Designing a minibinder for S-adenosylmethionine decarboxylase

The target is a bacterial S-adenosylmethionine decarboxylase proenzyme, the precursor of an enzyme of polyamine synthesis. The site lies mostly on its β-strands, which present a mixture of nonpolar, polar and charged side chains.

Target sequence: MSNGRHLILDLYECDQAILDNYEELERLLEVALNMAGANILRIFGEKFQPQGVTLLALLAESHASIHSWPELGYAAIDLYTCGDTTNTHKAAEFLKTKLKSKRSEEKELVRSTTPQ

The starting binder, 81 residues long: MEELRRRLAELLERYRENVVGANLLIVEYDGNTYAFVVVALRANGRIESFSYLARVDPETIEEYLLSVRYLIRRTLRRLRQ

Computed backbone of the complex, before any changes:
Amino acid sequence: MSNGRHLILDLYECDQAILDNYEELERLLEVALNMAGANILRIFGEKFQPQGVTLLALLAESHASIHSWPELGYAAIDLYTCGDTTNTHKAAEFLKTKLKSKRSEEKELVRSTTPQ
Amino acid sequence: MEELRRRLAELLERYRENVVGANLLIVEYDGNTYAFVVVALRANGRIESFSYLARVDPETIEEYLLSVRYLIRRTLRRLRQ
């Protein structure tokens, strides 16, 4: 696993209807990843019962994901890319805006898929 | 992969008081099978989630589950601080 730029976004107080909309979240993730300059290989997803969406994007060198809990107004987003930091932050701001998050936390760090 | 789903459900049941959501995606890509799990946990009025993506096969299911358990425990420790 390469050591790319990894943004972890915790978005709170999001629009609940958007968080439960599989197709919209998939579109937004794809747009955000294109803004970040990522090479998307495939996007997978599943809708939860009674609500909520999980999306996983496999990228040429890494991955990204969105997981939403509409009942909590909460979304967890991972943007793990090897691209330009500026473009990755633009993608993060795009997602914050489109999900209408009123409070968010952002961390930038190295992240591995292997637990420590 | 039915075994992974069943055993993951059993693991999450041990933490039922803290698990507020979880999902497991099993995906096939380029000849490999991958498991992607996300778990949202609550403790002390706070919520935090983790995800774990790894290649799996029938012989590595136990290793996968041990990794998920580790991540559950680490996340709960952070929430309880």
């Amino acid at each position: 696993m390469s050591n790319g730029r990894h943004l972890i976004l915790d978005l709170y107080e999001c629009d609940q209807a958007i968080l439960d909309n599989y197709e919209e979240l998939e579109r937004l993730l794809e747009v955000a990843l294109n803004m970040a300059g990522a090479n998307i290989l495939r996007i997978f997803g599943e809708k939860f019962q009674p609500q909520g969406v999980t999306l996983l994007a496999l990228l040429a060198e890494s991955h990204a994901s969105i997981h939403s809990w509409p009942e909590l107004g909460y979304a967890a987003i991972d943007l793990y890319t090897c691209g330009d930091t500026t473009n990755t932050h633009k993608a993060a701001e795009f997602l914050k805006t489109k999900l209408k998050s009123k409070r968010s936390e952002e961390k930038e760090l190295v992240r591995s898929t292997t637990p420590q | 992969m039915e075994e992974l789903r069943r055993r993951l459900a059993e693991l999450l049941e041990r933490y039922r008081e803290n698990v507020v959501g979880a999902n497991l995606l099993i995906v096939e890509y380029d000849g490999n099978t991958y498991a992607f799990v996300v778990v949202a946990l609550r403790a002390n009025g706070r919520i935090e989630s983790f995800s774990y993506l790894a290649r799996v096969d029938p012989e590595t299911i136990e290793e996968y589950l041990l990794s998920v358990r580790y991540l559950i425990r680490r996340t709960l420790r952070r929430l309880r601080q």

All structures here are models, so every effect on binding is a prediction and not a measurement. Each mutant adds its swaps to the best design so far. At first that is the starting binder, which has no well-defined position on the target.

Is L25F+F50E a neutral change as far as binding goes? Yes, it is predicted to be about neutral. The swaps enlarge a nonpolar side chain on the binder's first strand and put a charge on its third. The binder finds no settled position before or after, so there are no contacts to compare, and the starting design stays.

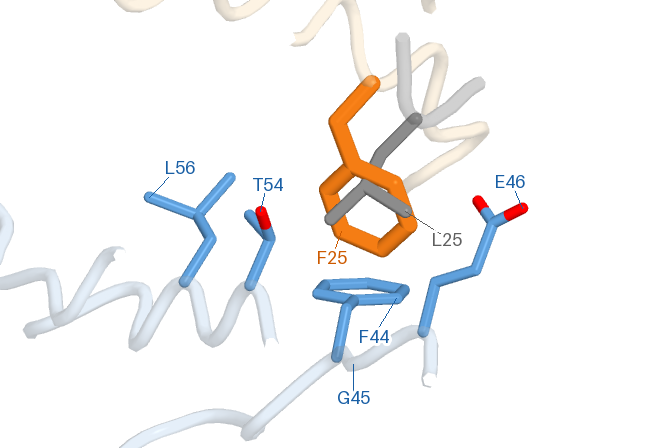
L25F near target F44, E46, T54 and L56, with the old side chain in gray, the new one in orange and target residues in blue. Here and below, any dashes link polar atoms that lie close in one sampled model; the text follows the consensus of the predictions, so the two can differ.

Is Y29I+F36S+Y70L an upgrade? No, the models make it more of a sidegrade. Aromatic rings disappear from the binder's first strand, second strand and second helix, and its placement remains uncertain. A tie between two undocked designs says little about these positions, and the swaps are dropped.

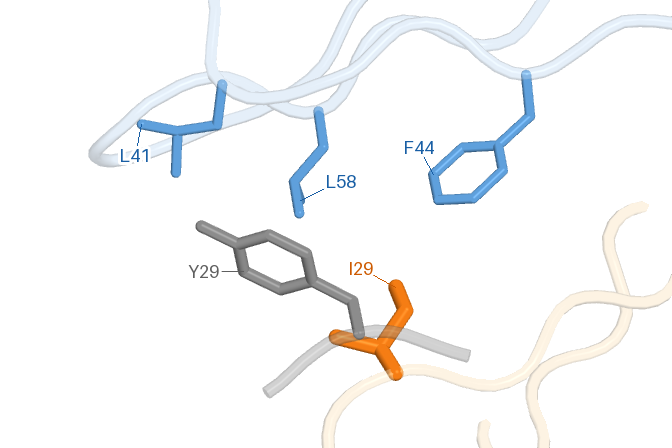
Y29I with target L41, F44 and L58.

If L25M+V38G were adopted, would it be worth keeping? Yes, predicted binding improves greatly. The binder now settles on the target, with M25 on its first strand lying across target F44, G45, E46 and T54. G38, on the second strand, only grazes target H67 and W69. Removing the branched valine may let the surfaces approach, and flexible methionine may adapt well to the target's strands, but this mutant cannot separate the two effects. It becomes the best design so far.

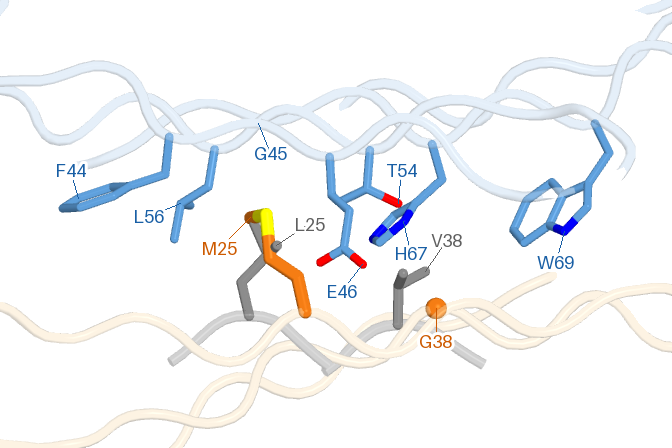
L25M+V38G with target F44, G45, E46, T54, L56, H67 and W69.

How does A40R+S51N+L53I fare against the best design so far? It is predicted to fare far worse. Binder A40, on the second strand, had rested against target W69 and Y74. On the third strand, S51 had hydrogen-bonded to target H67 and L53 had touched target L56. The mutant has no reliable placement. A long, charged arginine may not fit where alanine meets the aromatic rings, though either other swap could contribute.

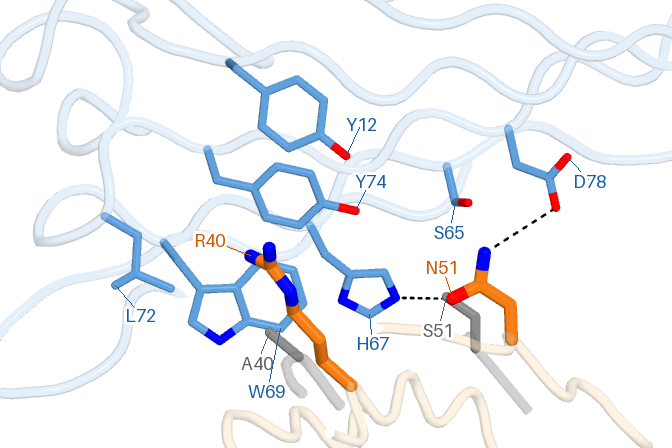
A40R+S51N among target residues including H67, W69, Y74 and D78.

Does A40S+E48D make this a weaker binder? Yes, much weaker in the prediction, and it no longer docks convincingly. Serine adds a hydroxyl where the methyl group of binder A40 met target W69 and Y74. Aspartate shortens binder E48, a third-strand residue that only brushed target Y74. Burying an unpartnered hydroxyl is a plausible cost, but the acid swap may matter too.

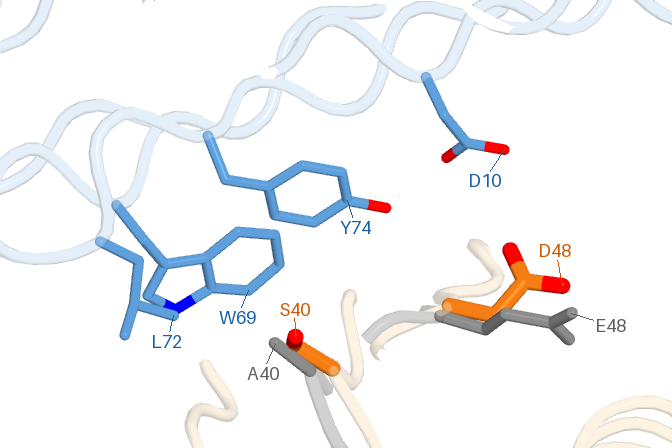
A40S+E48D with target D10, W69, L72 and Y74.

Is F36G+V39H neutral for binding? No, it is predicted to be strongly detrimental, leaving no stable arrangement on the target. Binder F36 had covered target T54, L56, S65 and H67, while V39 made only glancing contact with target W69. Glycine removes that cover and tends to destabilize strands, and histidine adds polar bulk to the same strand. Either could be responsible.

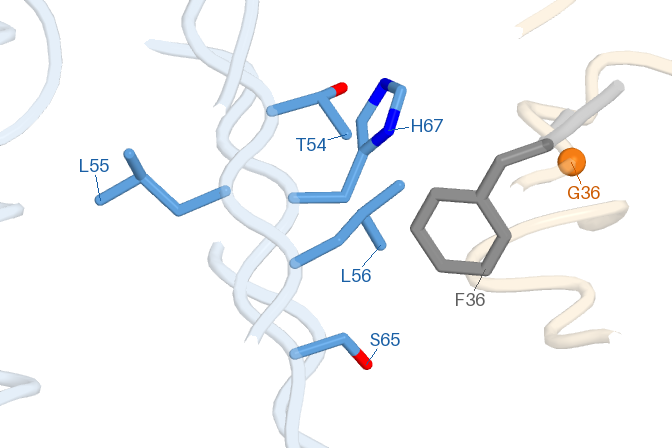
F36G with target T54, L56, S65 and H67.

Is G21K+F36Y an upgrade? No, it is a large predicted downgrade, and the binder's position becomes uncertain. Binder G21, on the first strand, had sat at the edge of target W69, where a lysine may lack room. Tyrosine keeps the ring at binder position 36 but brings a hydroxyl into its contact area around target L56 and H67.

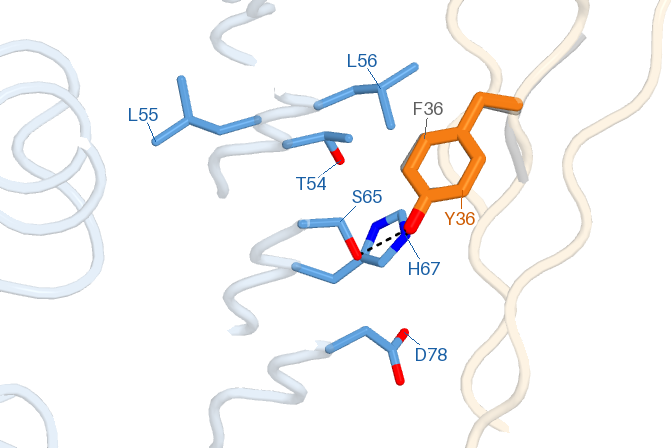
F36Y with target T54, L56, S65, H67 and D78.

Would M25L+S51T be worth keeping? No, predicted binding declines sharply, although the binder stays docked. Binder L25 holds on to target F44, G45 and T54 but does not reach E46 as methionine did. Binder T51 still touches target H67, but its hydrogen bond goes to target D78 instead. The shorter reach or the redirected bond could explain the decline, and M25 and S51 remain for now.

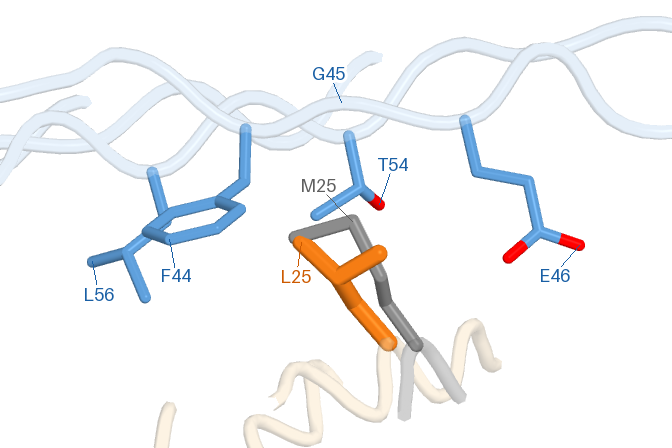
M25L with target F44, G45, E46, T54 and L56.

How does F36L+E48K+S49A compare with the best design so far? It fares far better in the models. Binder L36 keeps contact with target L56 and H67 while giving up T54 and S65. Where binder E48 made little contact, K48 forms salt bridges with target D10 and E105, a natural match for that acidic patch. Binder A49 stays against target W69 and Y74 and, with no hydroxyl to offer, hydrogen-bonds to Y74 through a backbone contact.

Other binder residues gain as well: N23 hydrogen-bonds to target H67, S51 hydrogen-bonds to target S65, and M25 reaches target L56. The smaller leucine may make room for these contacts, but the credit belongs to the swaps as a group. All three are carried forward.

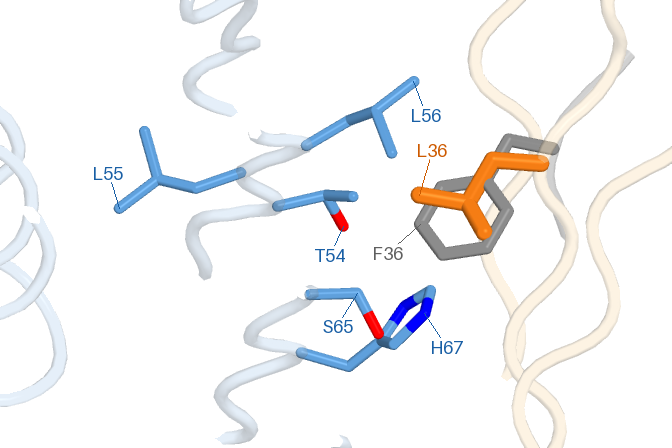
F36L with target T54, L56, S65 and H67.

Does N23W+M25F weaken binding? Yes, the predicted loss is large, and no dependable complex forms. Binder N23, on the first strand, had touched target F48 and hydrogen-bonded to target T54 and H67. Tryptophan cannot reproduce the bonding of that small amide, and a rigid ring replacing nearby M25 may add to the crowding.

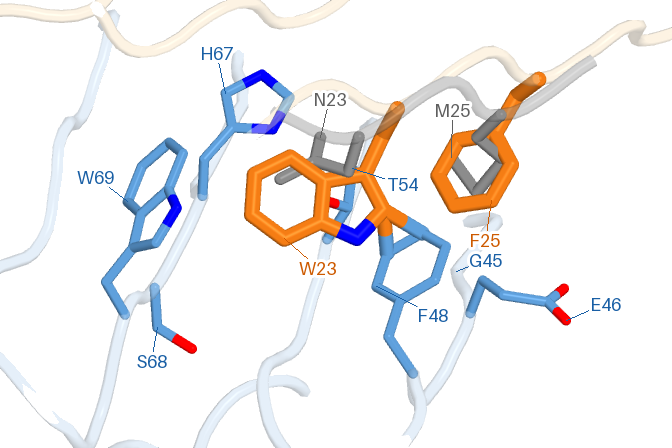
N23W+M25F among target residues including E46, F48, T54, H67 and W69.

Is R42M+L53F a neutral change? Yes, predicted binding is about the same. Binder position 42, on the second strand, makes no lasting contact as either arginine or methionine. Binder F53 keeps leucine's contacts with target L56 and H63 and extends to target L58. There appears to be room for a ring here, but the pair brings no clear benefit and is not kept.

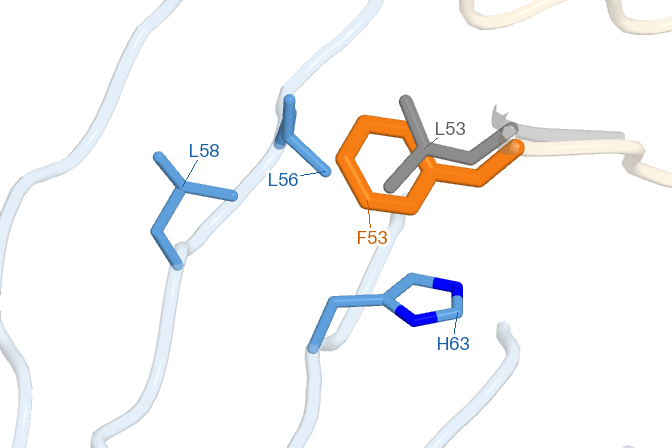
L53F with target L56, L58 and H63.

Is A22L+L36Y an upgrade? No, the prediction is a steep downgrade. Binder position 22 only skims target W69 either way. Binder Y36 spreads over target T54, L56, S65 and H67 and hydrogen-bonds to S65. Its neighbors, however, lose the N23 bond to target H67, the S51 bond to target S65 and the M25 contact with target L56. Binder N23 bonds instead to target W69 and the backbone of target V53 and S68. The ring seems to displace a better arrangement, a reminder that extra contacts at one position can cost contacts elsewhere.

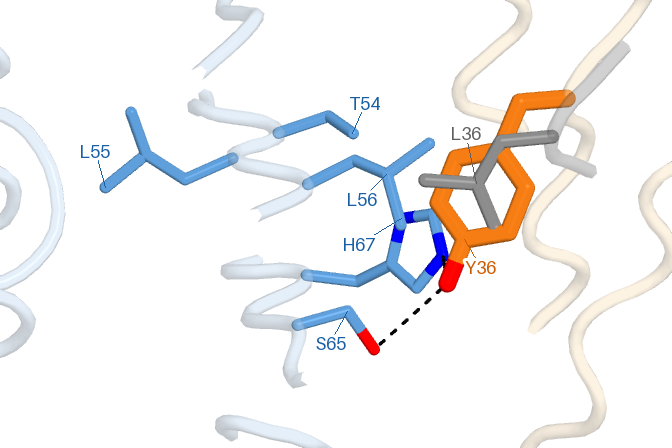
L36Y with target T54, L56, S65 and H67.

If I47R+L53F were adopted, would it be worth keeping? No, binding is expected to decline greatly. On the binder's third strand, R47 retains the backbone hydrogen bond to target Y12 and the contact with L72, but loses isoleucine's contact with Y74. Binder V20 also leaves target L72, and K48 no longer lies against target D10. Binder F53 again reaches target L58, and Y29 gains target L41. Since L53F was tolerated alongside R42M, suspicion falls on arginine, whose charge is a poor match for the L72 and Y74 surface.

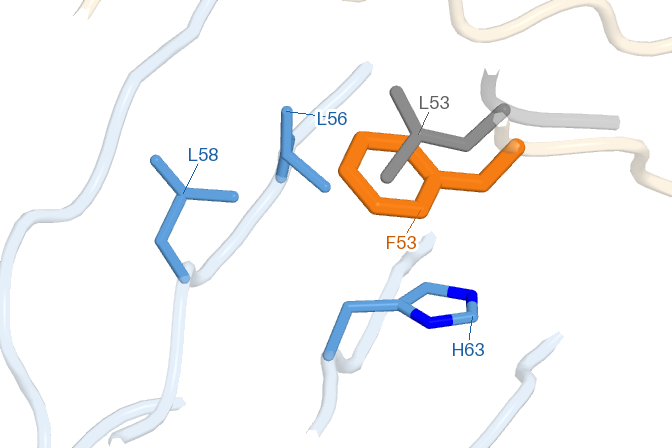
L53F with target L56, L58 and H63.

How does N23G+M25L+A49E fare? Far worse in the prediction, with no settled docking. Glycine removes the amide that linked binder N23 to target T54 and H67, and leucine shortens binder position 25. Glutamate puts a charge where binder A49 met target W69 and Y74. Each is a possible cost, and this mutant cannot rank them.

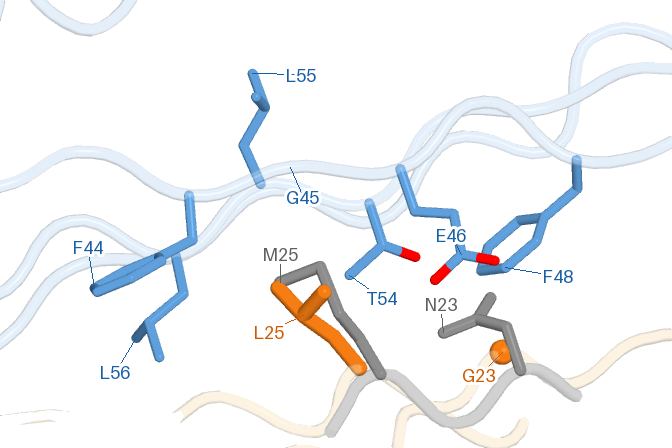
N23G+M25L among target residues including F44, E46, F48, T54 and L56.

Does E28I+L36S make this a weaker binder? Yes, it is modeled as far weaker and loses its defined position. Binder E28, on the first strand, had hardly met target F44, whereas L36 sat against target L56 and H67. Small, polar serine probably leaves that space poorly filled, although an effect of isoleucine cannot be excluded.

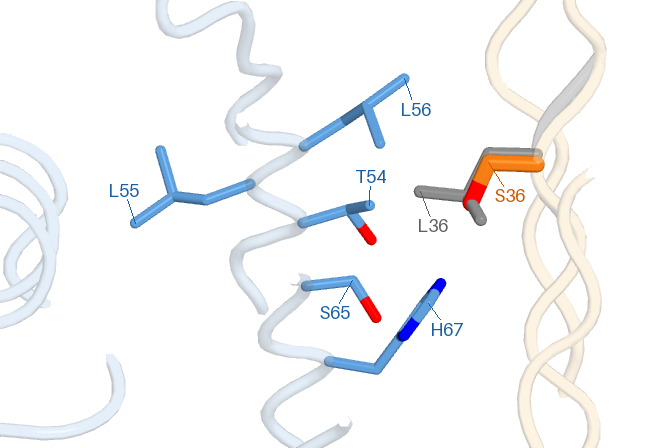
L36S with target T54, L56, S65 and H67.

Is Y29H+A40F neutral? No, it is expected to be very detrimental, and the models cannot place it reliably. Binder Y29 had lain against target R42, F44 and L58, and histidine offers a smaller, more polar ring. Phenylalanine adds considerable bulk where binder A40 met target W69. Every mutant that replaces this alanine has lost its docking, though always with other swaps present.

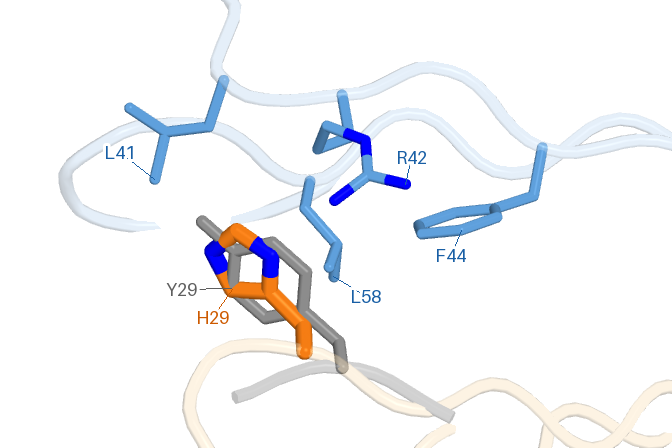
Y29H with target L41, R42, F44 and L58.

Is M25L+F50V an upgrade? Yes, it is a predicted upgrade. Binder L25 keeps target F44, G45 and T54 but gives up E46 and L56, and binder position 50 has no persistent target contact before or after. The contacts do not explain the gain. Valine may suit the binder's third strand, though that is conjecture. The earlier setbacks involving M25L may therefore reflect its companion swaps or the surrounding sequence. This mutant becomes the best design so far.

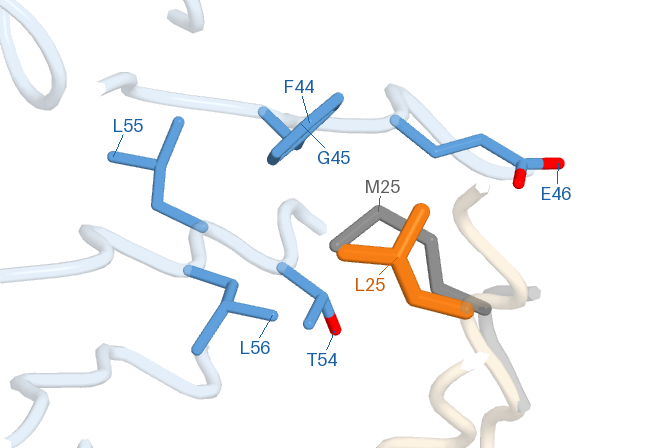
M25L with target F44, G45, E46, T54 and L56.

Would L24M+L25F+L36E be worth adopting? No, predicted binding falls a long way. Binder position 24 stays at the fringe of target E46 and F48. Binder F25 gains target E46 and L56 but loses T54. Binder E36 hydrogen-bonds to target H67 and abandons L56. Burying a carboxylate in place of leucine may cost more than the new bond repays, and the ring at position 25 may share the blame.

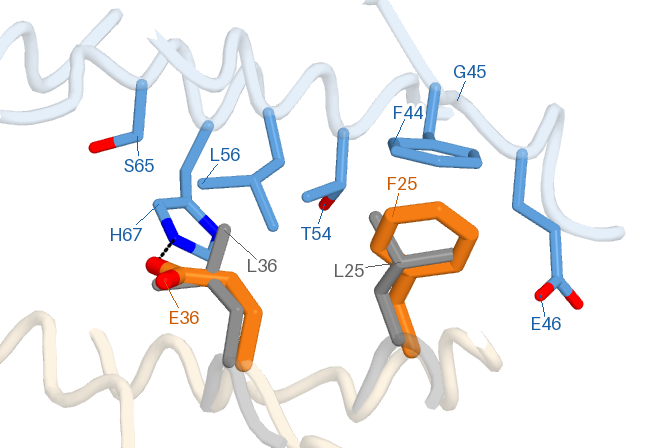
L24M+L25F+L36E, showing L25F and L36E with target F44, T54, L56 and H67.

The best design overall is the M25L+F50V mutant, which has a well-defined modeled interface and is predicted to bind far better than the start. With position 25 back to its original leucine, its net change is F36L+V38G+E48K+S49A+F50V.

Final sequence: MEELRRRLAELLERYRENVVGANLLIVEYDGNTYALVGVALRANGRIKAVSYLARVDPETIEEYLLSVRYLIRRTLRRLRQ

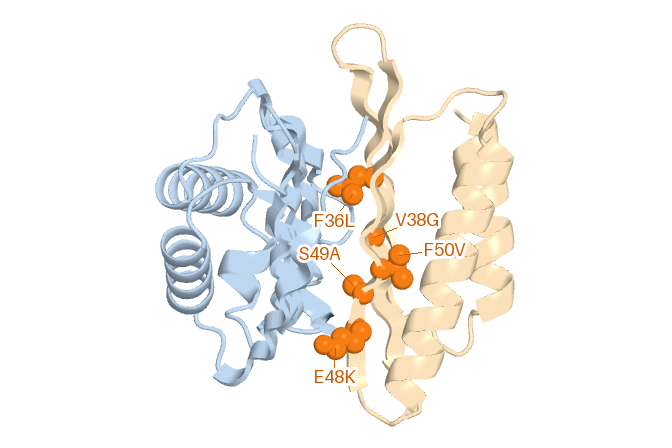
The final complex, with the target in pale blue, the binder in pale orange and side chains that differ from the start as orange spheres.

The predictions favor a binder that lays three strands against this target, with nonpolar side chains of the right size. Binder L25, V27 and Y29 cover the area around target F44, and leucine or methionine can serve at position 25. Leucine is favored at binder position 36, against target L56 and H67, while position 53 accepts leucine or phenylalanine near target L56 and H63. Around target W69 and Y74, the models favor small residues, with glycine at binder position 38 and alanine at 40 and 49. Binder I47 adds nonpolar contact with target L72 and Y74 and a backbone hydrogen bond to target Y12.

The favored polar residues have specific partners: binder N23 bonds to target T54 and H67, S51 to target H67, and K48 to target D10 and E105. Binder R78 sits near the like charge of target K107, a possible drawback that remains untested.

The predictions argue against glycine, serine, glutamate or tyrosine at binder position 36, bulk or polarity at 40, charge at 47 or 49, and replacing N23 or S51. Because every mutant combines swaps, these cautions are inferences, and they are best supported at positions 36 and 40, where varied replacements accompany large predicted losses.